An antibody Fv against a bacterial DUF7768 domain, mutation by mutation

The target was a DUF7768 domain-containing protein from bacteria, and the binder was an antibody Fv, made of a heavy chain domain (VH) and a light chain domain (VL). Every effect described here was computed, as a structure prediction model's score for the interface, and none was measured. Residues are numbered sequentially along each chain as shown.

Target: MKPVYIAHPLRGNVDKNIESITAICEEIHEQGEVIPFSPIHAFGFVNPVGDQTLVMKYCLMLLLKAEELWVYGDWQQSEGCCIEVGYARSAGIPIKFMGGMMS

Starting design, VH then VL: VH: EVQLVESGGGLVQPGGSLRLSCAASGFDVLIYGVHWVRQAPGKGLEWLGEIKAIVGFTDYADSVKGRFTISADTSKNTAYLQMNSLRAEDTAVYYCARLDDFWRYSMFLYWGQGTLVTVSS VL: DIQMTQSPSSLSASVGDRVTITCRASQDIYKELAWYQQKPGKAPKLLIYSASYLESGVPSRFSGSGSGTDFTLTISSLQPEDFATYYCQQGYSGHFTFGQGTKVEIK

Predicted starting complex, target first:
Amino acid sequence: MKPVYIAHPLRGNVDKNIESITAICEEIHEQGEVIPFSPIHAFGFVNPVGDQTLVMKYCLMLLLKAEELWVYGDWQQSEGCCIEVGYARSAGIPIKFMGGMMS
Amino acid sequence: EVQLVESGGGLVQPGGSLRLSCAASGFDVLIYGVHWVRQAPGKGLEWLGEIKAIVGFTDYADSVKGRFTISADTSKNTAYLQMNSLRAEDTAVYYCARLDDFWRYSMFLYWGQGTLVTVSS
Amino acid sequence: DIQMTQSPSSLSASVGDRVTITCRASQDIYKELAWYQQKPGKAPKLLIYSASYLESGVPSRFSGSGSGTDFTLTISSLQPEDFATYYCQQGYSGHFTFGQGTKVEIK
Repeated sequence: MKPVYIAHPLRGNVDKNIESITAICEEIHEQGEVIPFSPIHAFGFVNPVGDQTLVMKYCLMLLLKAEELWVYGDWQQSEGCCIEVGYARSAGIPIKFMGGMMS
Repeated sequence: EVQLVESGGGLVQPGGSLRLSCAASGFDVLIYGVHWVRQAPGKGLEWLGEIKAIVGFTDYADSVKGRFTISADTSKNTAYLQMNSLRAEDTAVYYCARLDDFWRYSMFLYWGQGTLVTVSS
Repeated sequence: DIQMTQSPSSLSASVGDRVTITCRASQDIYKELAWYQQKPGKAPKLLIYSASYLESGVPSRFSGSGSGTDFTLTISSLQPEDFATYYCQQGYSGHFTFGQGTKVEIK
């Protein structure tokens, strides 16, 4: 089973975005075909107040160990998603864009 | 540590063109998006647009779409605002800005000092 | 685009006064609101983000509250350095928008 990095916007409505990515990861897990890795869930314990630059570094280091990047939502509006997409392109990690804006 | 420095402002006639520069230090313009915000004399702040150079994404406010273009030269760590078909209402101080380090909130933590553009006959 | 409306557009106050500024969004922006202070000839300075979190180095006399469409900036005891113009900004949607500003002047 291959590890897949799940990129999803967080800014805007943080709670709704967490709900959305949680549902996405639950569906992927139920299908049982890949190992879903969500940086939002993996680093949700980090204090949201203060500098998050180190968390972004962690996410990019873990992205480089994934076999694929799967991108959800309106990712071009998200700096985090854009950084993840840019690094995956540079590293030759296959990218799947999973579609439109989440409400 | 993080600094943004605008340049290229000045006096220009209506219908003219001008290119502003935003020289960045303390971060990589390839990685972090650069935004442009203006303020007309005695008026409020107006967001104009952004570039996310790492994926080639740009976006613009409706008030300037089609007339203004944002670009970046990542080798110089610099973003640009190309302004065409300038009008008197484009007279303003122009700022470049970057969002926070928190990756969770969309607020402008870093600003340049601004450069004045005057559009006048 | 989301419209941000500040009230009042200006106010006069004395040192030591409690000052309250309001900001209303044209739609639900949850808690995605920032407050800035701007002095003449200077760039805006971030005061508050996510409606209520103080930026590092901002005095504790500043506080923010609200969610949804209605937000408030409060200065509990106005100081001489607080005479400035204050702006709210929505961070919910990509075409970020600012309130028109509130000028706080010496009475």

In its modelled pose, the starting design sat mostly on its VH. I31 in CDR-H1 and I54 and V55 in CDR-H2 lay against a greasy helical patch of the target around C82, I83, V85 and Y87, while K52 hydrogen-bonded to the backbone of the target's Q76. The long CDR-H3 reached the target's loops: D100 formed a salt bridge with R11, and W103 packed on Q52, M56, E79 and I83. The VL touched the rim, with Y30, E32 and Y92 near N13 and G12 and Y53 against V49. This design was the first current lead, and each variant below was built on the lead of its moment.

The first variant altered the binder by VH K52S/W103D, and its grip on the target was predicted to be greatly loosened. Neither mutation was kept. K52 had paired its hydrogen bond to Q76 with packing on E79 and C82, and W103 had been a broad aromatic contact in CDR-H3. The model gave the variant no reliable placement, so its new contacts cannot be read. A small, charged aspartate probably could not replace tryptophan's packing, but the two mutations were not separated.

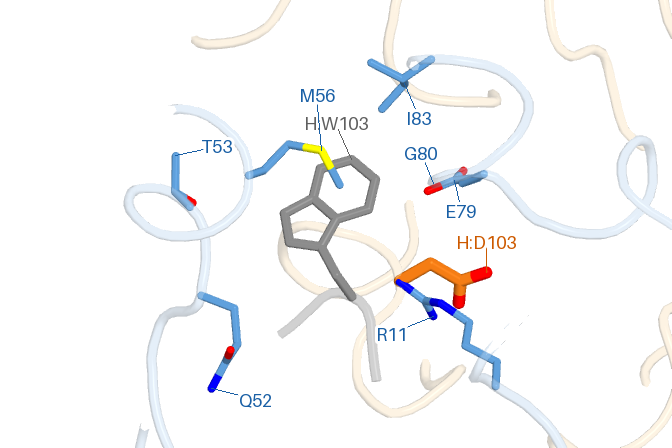
VH W103D laid onto the earlier design's pose, with the old side chain in gray, the new one in orange and target residues including Q52, M56, E79 and I83 in blue. Dashes in these pictures mark polar contacts in a single prediction; only those that persist from model to model count as bonds in the text.

For VH Y105F/M107R, the predicted outcome was a gain of affinity, and the variant became the current lead. Both residues sit in CDR-H3. Y105 had offered only a backbone hydrogen bond to the target's R11; F105 packed on P48 and Q52 instead. M107 had made no lasting contact, whereas the side chain of R107 hydrogen-bonded to the backbone of G50. W103 also shifted, gaining L10 and F43 and losing M56. The added packing and polar contact plausibly both helped.

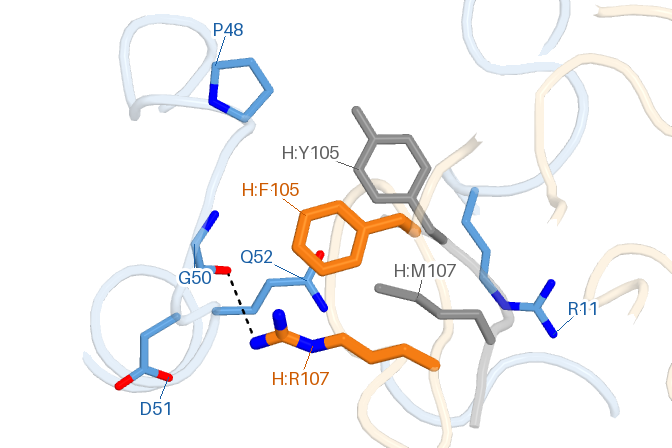
VH Y105F/M107R beside the target's R11, P48, G50, D51 and Q52.

The next variant carried VH Y32F/F102I, and its predicted affinity improved on the current lead, so both mutations stayed. In CDR-H1, Y32 had packed on the target's M56, while F32 only grazed T53, E79 and I83. In CDR-H3, F102 had packed on V55, M56, C59, G80 and I83; I102 covered Q52, T53, M56 and E79. Neighboring D101 gained hydrogen bonds to E79. The smaller isoleucine may have let the loop settle differently, though I54 lost its contact with I83 and R104 its contact with P48.

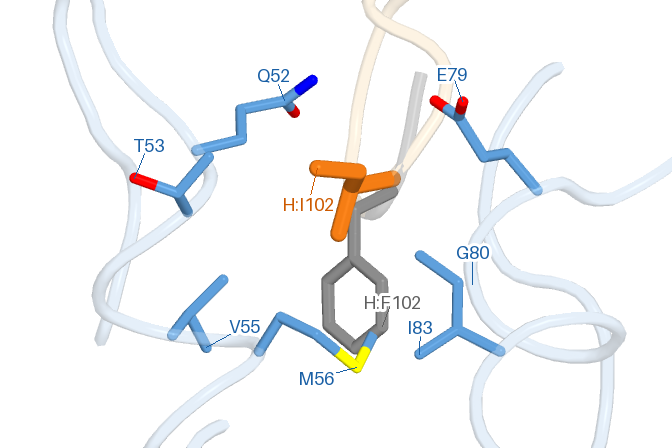
VH F102I near the target's Q52, T53, M56, E79 and I83.

With VH S106D and VL Y49H in place, the binder was predicted to underperform the current lead by a wide margin, and both were dropped. S106, in CDR-H3, had packed on the target's R11; D106 kept that contact and added a salt bridge. Y49, a VL framework residue, had hydrogen-bonded to the backbone of V49 and G50, but H49 only packed on V49. D100 also lost its hydrogen bond to Q52. The new salt bridge evidently did not offset the other changes, although the contacts do not say which mutation did the damage.

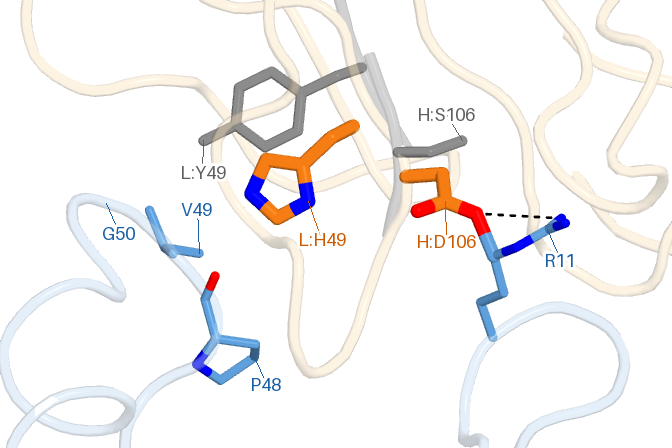
VL Y49H and VH S106D near the target's R11, P48, V49 and G50.

Against the target, VH I54T/V55I with VL Y30L made for a much worse binder by prediction, and the lead stood. I54 had packed on C82 and G86, V55 on W75, C82 and V85, and Y30 had both packed on and hydrogen-bonded to N13. No trustworthy pose came back for the variant. Threonine is more polar than isoleucine, which may suit this greasy patch poorly, but V55I and Y30L changed at the same time.

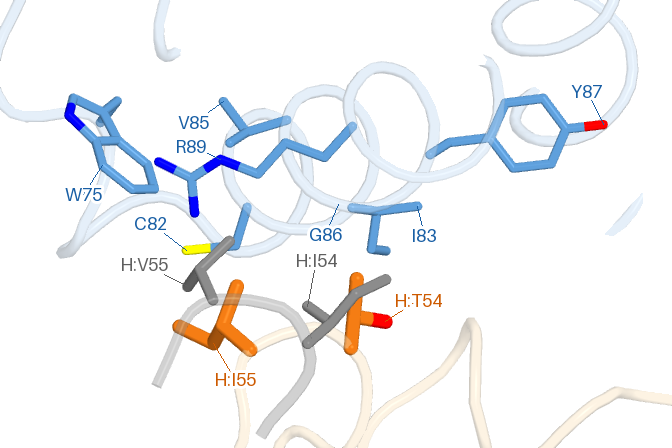
VH I54T/V55I over the target's W75, C82, I83, V85, G86 and Y87.

VH F32K/D100N then altered the binder, and its grip was predicted to be much looser, so neither was carried forward. F32 had only skimmed the target, and K32 did little more than brush E79. D100 had packed on and hydrogen-bonded to Q52; N100 held no lasting contact. Next to it, D101 lost its salt bridge with R11 and its backbone hydrogen bond to E79. Losing the charge at 100 may have disturbed this acidic stretch, though F32K cannot be excluded.

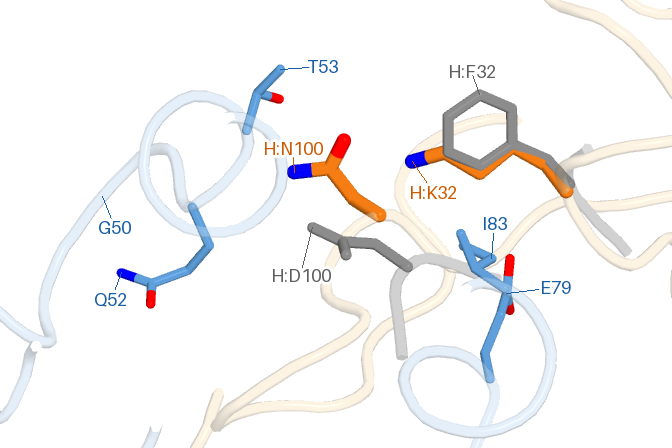
VH F32K/D100N near the target's G50, Q52, T53, E79 and I83.

For VH G33S/I102T with VL Y49N, the predicted outcome was a loss of affinity, and the lead was unchanged. S33 kept G33's backbone hydrogen bond to E79 and added one from its side chain. I102, however, had packed on Q52, T53, M56 and E79, and T102 merely grazed G50 and Q52. N49 lost the hydrogen bonds Y49 had made to the backbone of V49 and G50. Threonine's smaller greasy surface may account for part of the decline, but the three mutations were tested only together.

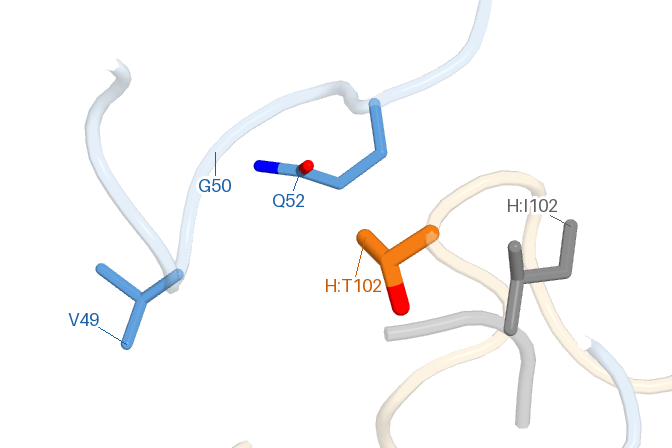
VH I102T near the target's V49, G50 and Q52, with the old binder laid onto the new pose.

The variant with VH I31Y/D101N and VL Y30N was predicted to fall far below the current lead in affinity, and it was set aside. I31 had packed on the target's I83. D101 had been one of the busiest residues, with a salt bridge to R11 and hydrogen bonds to E79. Y30 had held N13. The model could not place the variant dependably. Asparagine has no charge with which to answer R11, a plausible reason, but not one that was isolated.

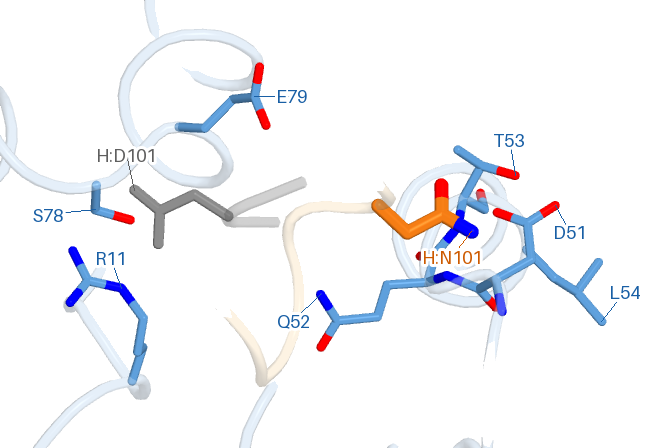
VH D101N laid onto the earlier design's pose, near the target's R11, D51, Q52 and E79.

With VL E32S/Y53S in place, the binder was predicted to match the current lead, which was kept. E32, in CDR-L1, had packed on R11 and G12 and hydrogen-bonded to the backbone of G12; S32 retained that hydrogen bond but not the packing. Y53, in CDR-L2, had no lasting contact by this stage, and neither did S53. The surviving hydrogen bond may explain why so little changed.

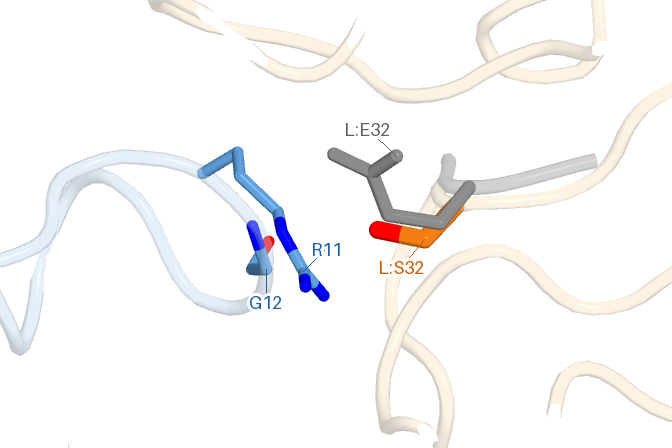
VL E32S beside the target's R11 and G12.

Against the target, VH I31A/K52R with VL G94N was predicted to make a worse binder, and none of the three was kept. A31 lost I31's firm packing on I83. R52 preserved K52's hydrogen bond to the backbone of Q76 and its packing, but came close to the like-charged R11. N94, in CDR-L3, gained hydrogen bonds to R11 and to the backbone of Q77. Those gains did not rescue the variant; the smaller alanine on a greasy surface is one likely cost.

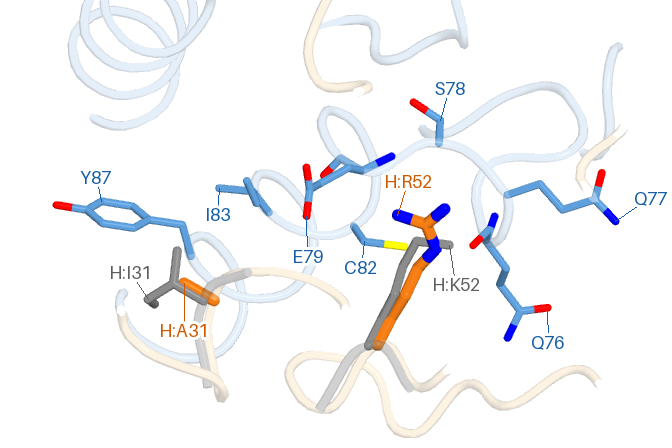
VH I31A/K52R over the target's Q76, E79, C82, I83 and Y87.

VH F32R/W103I and VL E32L altered the binder next, and its grip was predicted to loosen, leaving the lead in place. R32 formed a salt bridge with the target's E79, which F32 had only skimmed. W103 had by then packed on L10, I40, F43, P48, Q52, V55 and C59; I103 kept only L10, Q52 and V55, and lost the side chain's hydrogen bond to the backbone of V46. L32 in the VL lost E32's hydrogen bond to G12. The smaller, non-aromatic side chain at 103 probably cost more than the salt bridge returned.

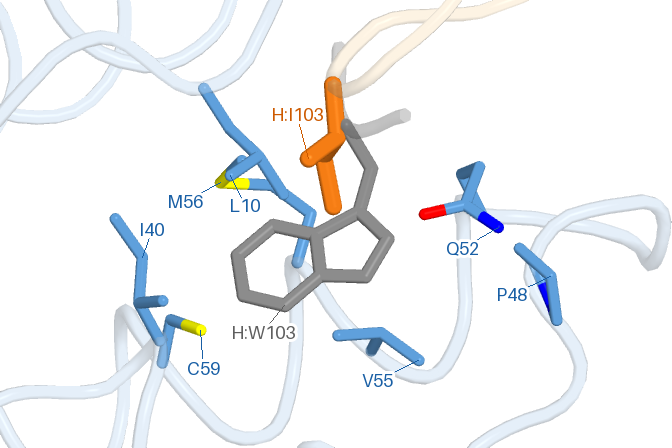
VH W103I near the target's L10, I40, P48, Q52, V55 and C59.

For VH V55D with VL Y53F/Y92Q, the predicted outcome was a large loss of affinity, and the lead held. D55 still lay against W75 and C82 but no longer reached V85. F53 had no lasting contact, just like Y53. Q92 kept Y92's backbone hydrogen bond to R11 but not its packing on G12. A charged group against a greasy patch is an unfavorable match and a likely contributor, with Y92Q perhaps adding to it.

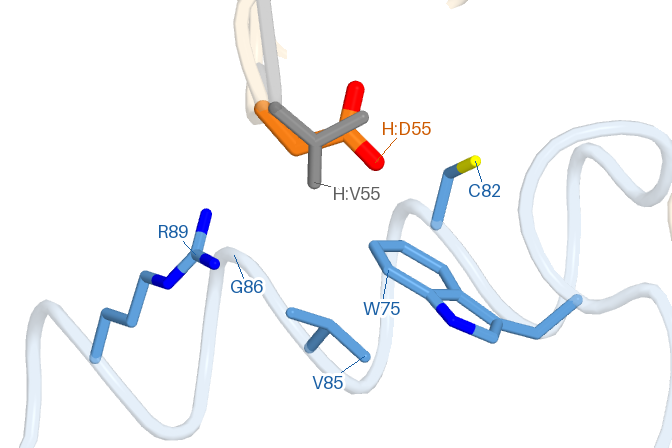
VH V55D against the target's W75, C82, V85 and G86.

The variant with VH F57H/D100S/S106G was predicted to decline steeply from the current lead, and it was discarded. H57 still packed on the target's Q76, as F57 had. S100 lost every lasting contact D100 had made with Q52, and G106 scarcely reached R11. D101 again lost its salt bridge with R11 and its backbone hydrogen bond to E79, as it had with D100N. The shared loss suggests that the acid at 100 supports its neighbor, although other mutations were present both times.

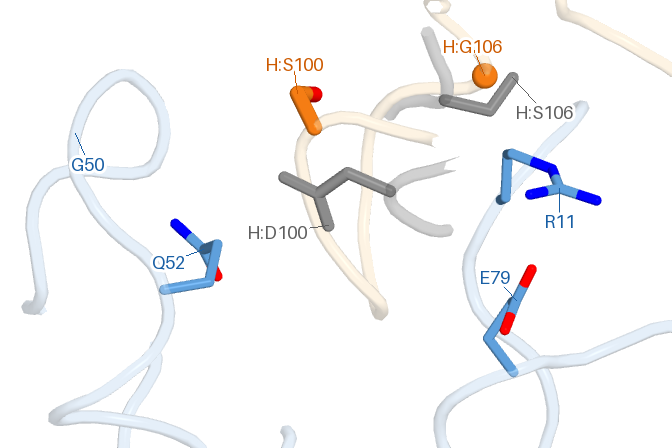
VH D100S/S106G near the target's R11, G50, Q52 and E79.

With VH R104K and VL E55Q/G94A in place, the binder was predicted to outbind the current lead, and it took over that role. K104, in CDR-H3, kept R104's side-chain hydrogen bond to the backbone of G44 and its backbone hydrogen bond to Q52, while trading packing on L10 and N47 for G44. A94 packed on Q77, which G94 had hardly met. Position 55 of the VL was out of contact before and after. D100 also gained a hydrogen bond to the backbone of Q52. A little extra packing from alanine may have helped, but no single mutation can claim the gain.

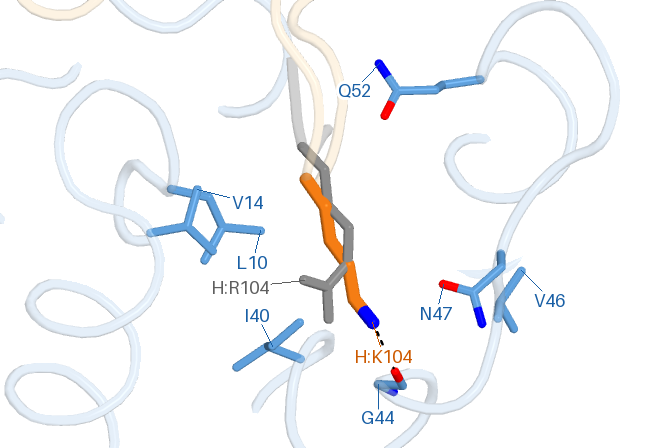
VH R104K near the target's L10, G44, V46, N47 and Q52.

Against the target, VL Y30V/Y53R/G91A made for a better binder by prediction, and it became the current lead. V30 packed on N13, as Y30 had. R53 had no lasting contact, and A91 kept G91's backbone hydrogen bond to R11. The one visible gain was Y92 packing on N13. The contacts hardly explain the improvement.

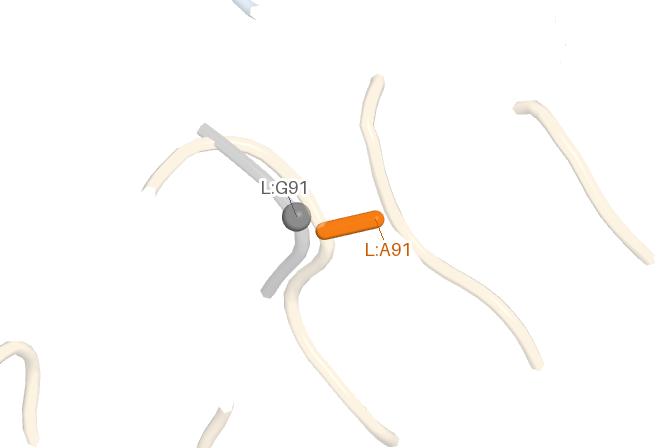
VL G91A, with no target residue close enough to be drawn.

That variant was the overall best, predicted to be far better than the starting design, with a confidently modelled interface.

Final design, VH then VL: VH: EVQLVESGGGLVQPGGSLRLSCAASGFDVLIFGVHWVRQAPGKGLEWLGEIKAIVGFTDYADSVKGRFTISADTSKNTAYLQMNSLRAEDTAVYYCARLDDIWKFSRFLYWGQGTLVTVSS VL: DIQMTQSPSSLSASVGDRVTITCRASQDIVKELAWYQQKPGKAPKLLIYSASRLQSGVPSRFSGSGSGTDFTLTISSLQPEDFATYYCQQAYSAHFTFGQGTKVEIK

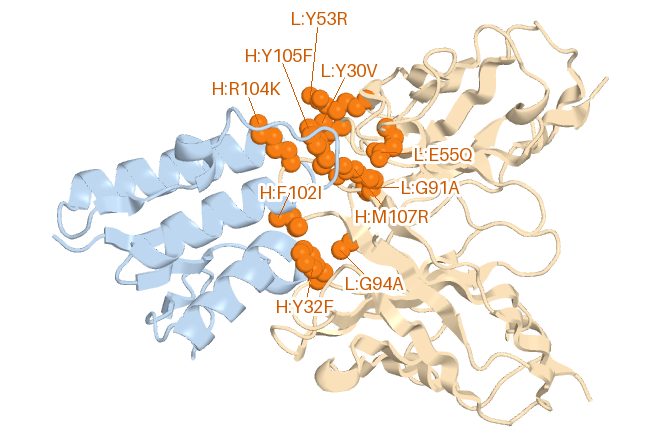
The whole final complex, with the target in pale blue, the binder in pale orange and the side chains that differ from the start as orange spheres.

What the predictions favor on this target is a VH-led interface. The helical patch around W75, C82, I83, V85 and Y87 calls for greasy side chains at VH 31, 54 and 55: every variant that changed them declined, including those with alanine, threonine or aspartate. Even V55I did, though only alongside I54T. VH 103 should stay a tryptophan, since neither aspartate nor isoleucine held up there, and VH 102 did better as isoleucine than as threonine. VH D100 and D101 look worth keeping for Q52, R11 and E79, as every neutral replacement tried came with a large decline. Lysine at VH 52 is the safest choice, because serine and arginine both appeared in weaker variants.

Around these, phenylalanine at VH 105, arginine at 107 and lysine at 104 were all part of gains. On the VL, Y49 is best left alone, its replacements having twice lost hydrogen bonds in declining variants, while positions 53 and 55 lacked lasting contact in the later leads and seem freer to vary. Above all, a new salt bridge or hydrogen bond should not be bought at the expense of packing or of the acidic pair: S106D, F32R and G94N each added polar contacts, and each belonged to a variant predicted to bind less well. Because most mutations were tested in company, these are leanings, not proofs.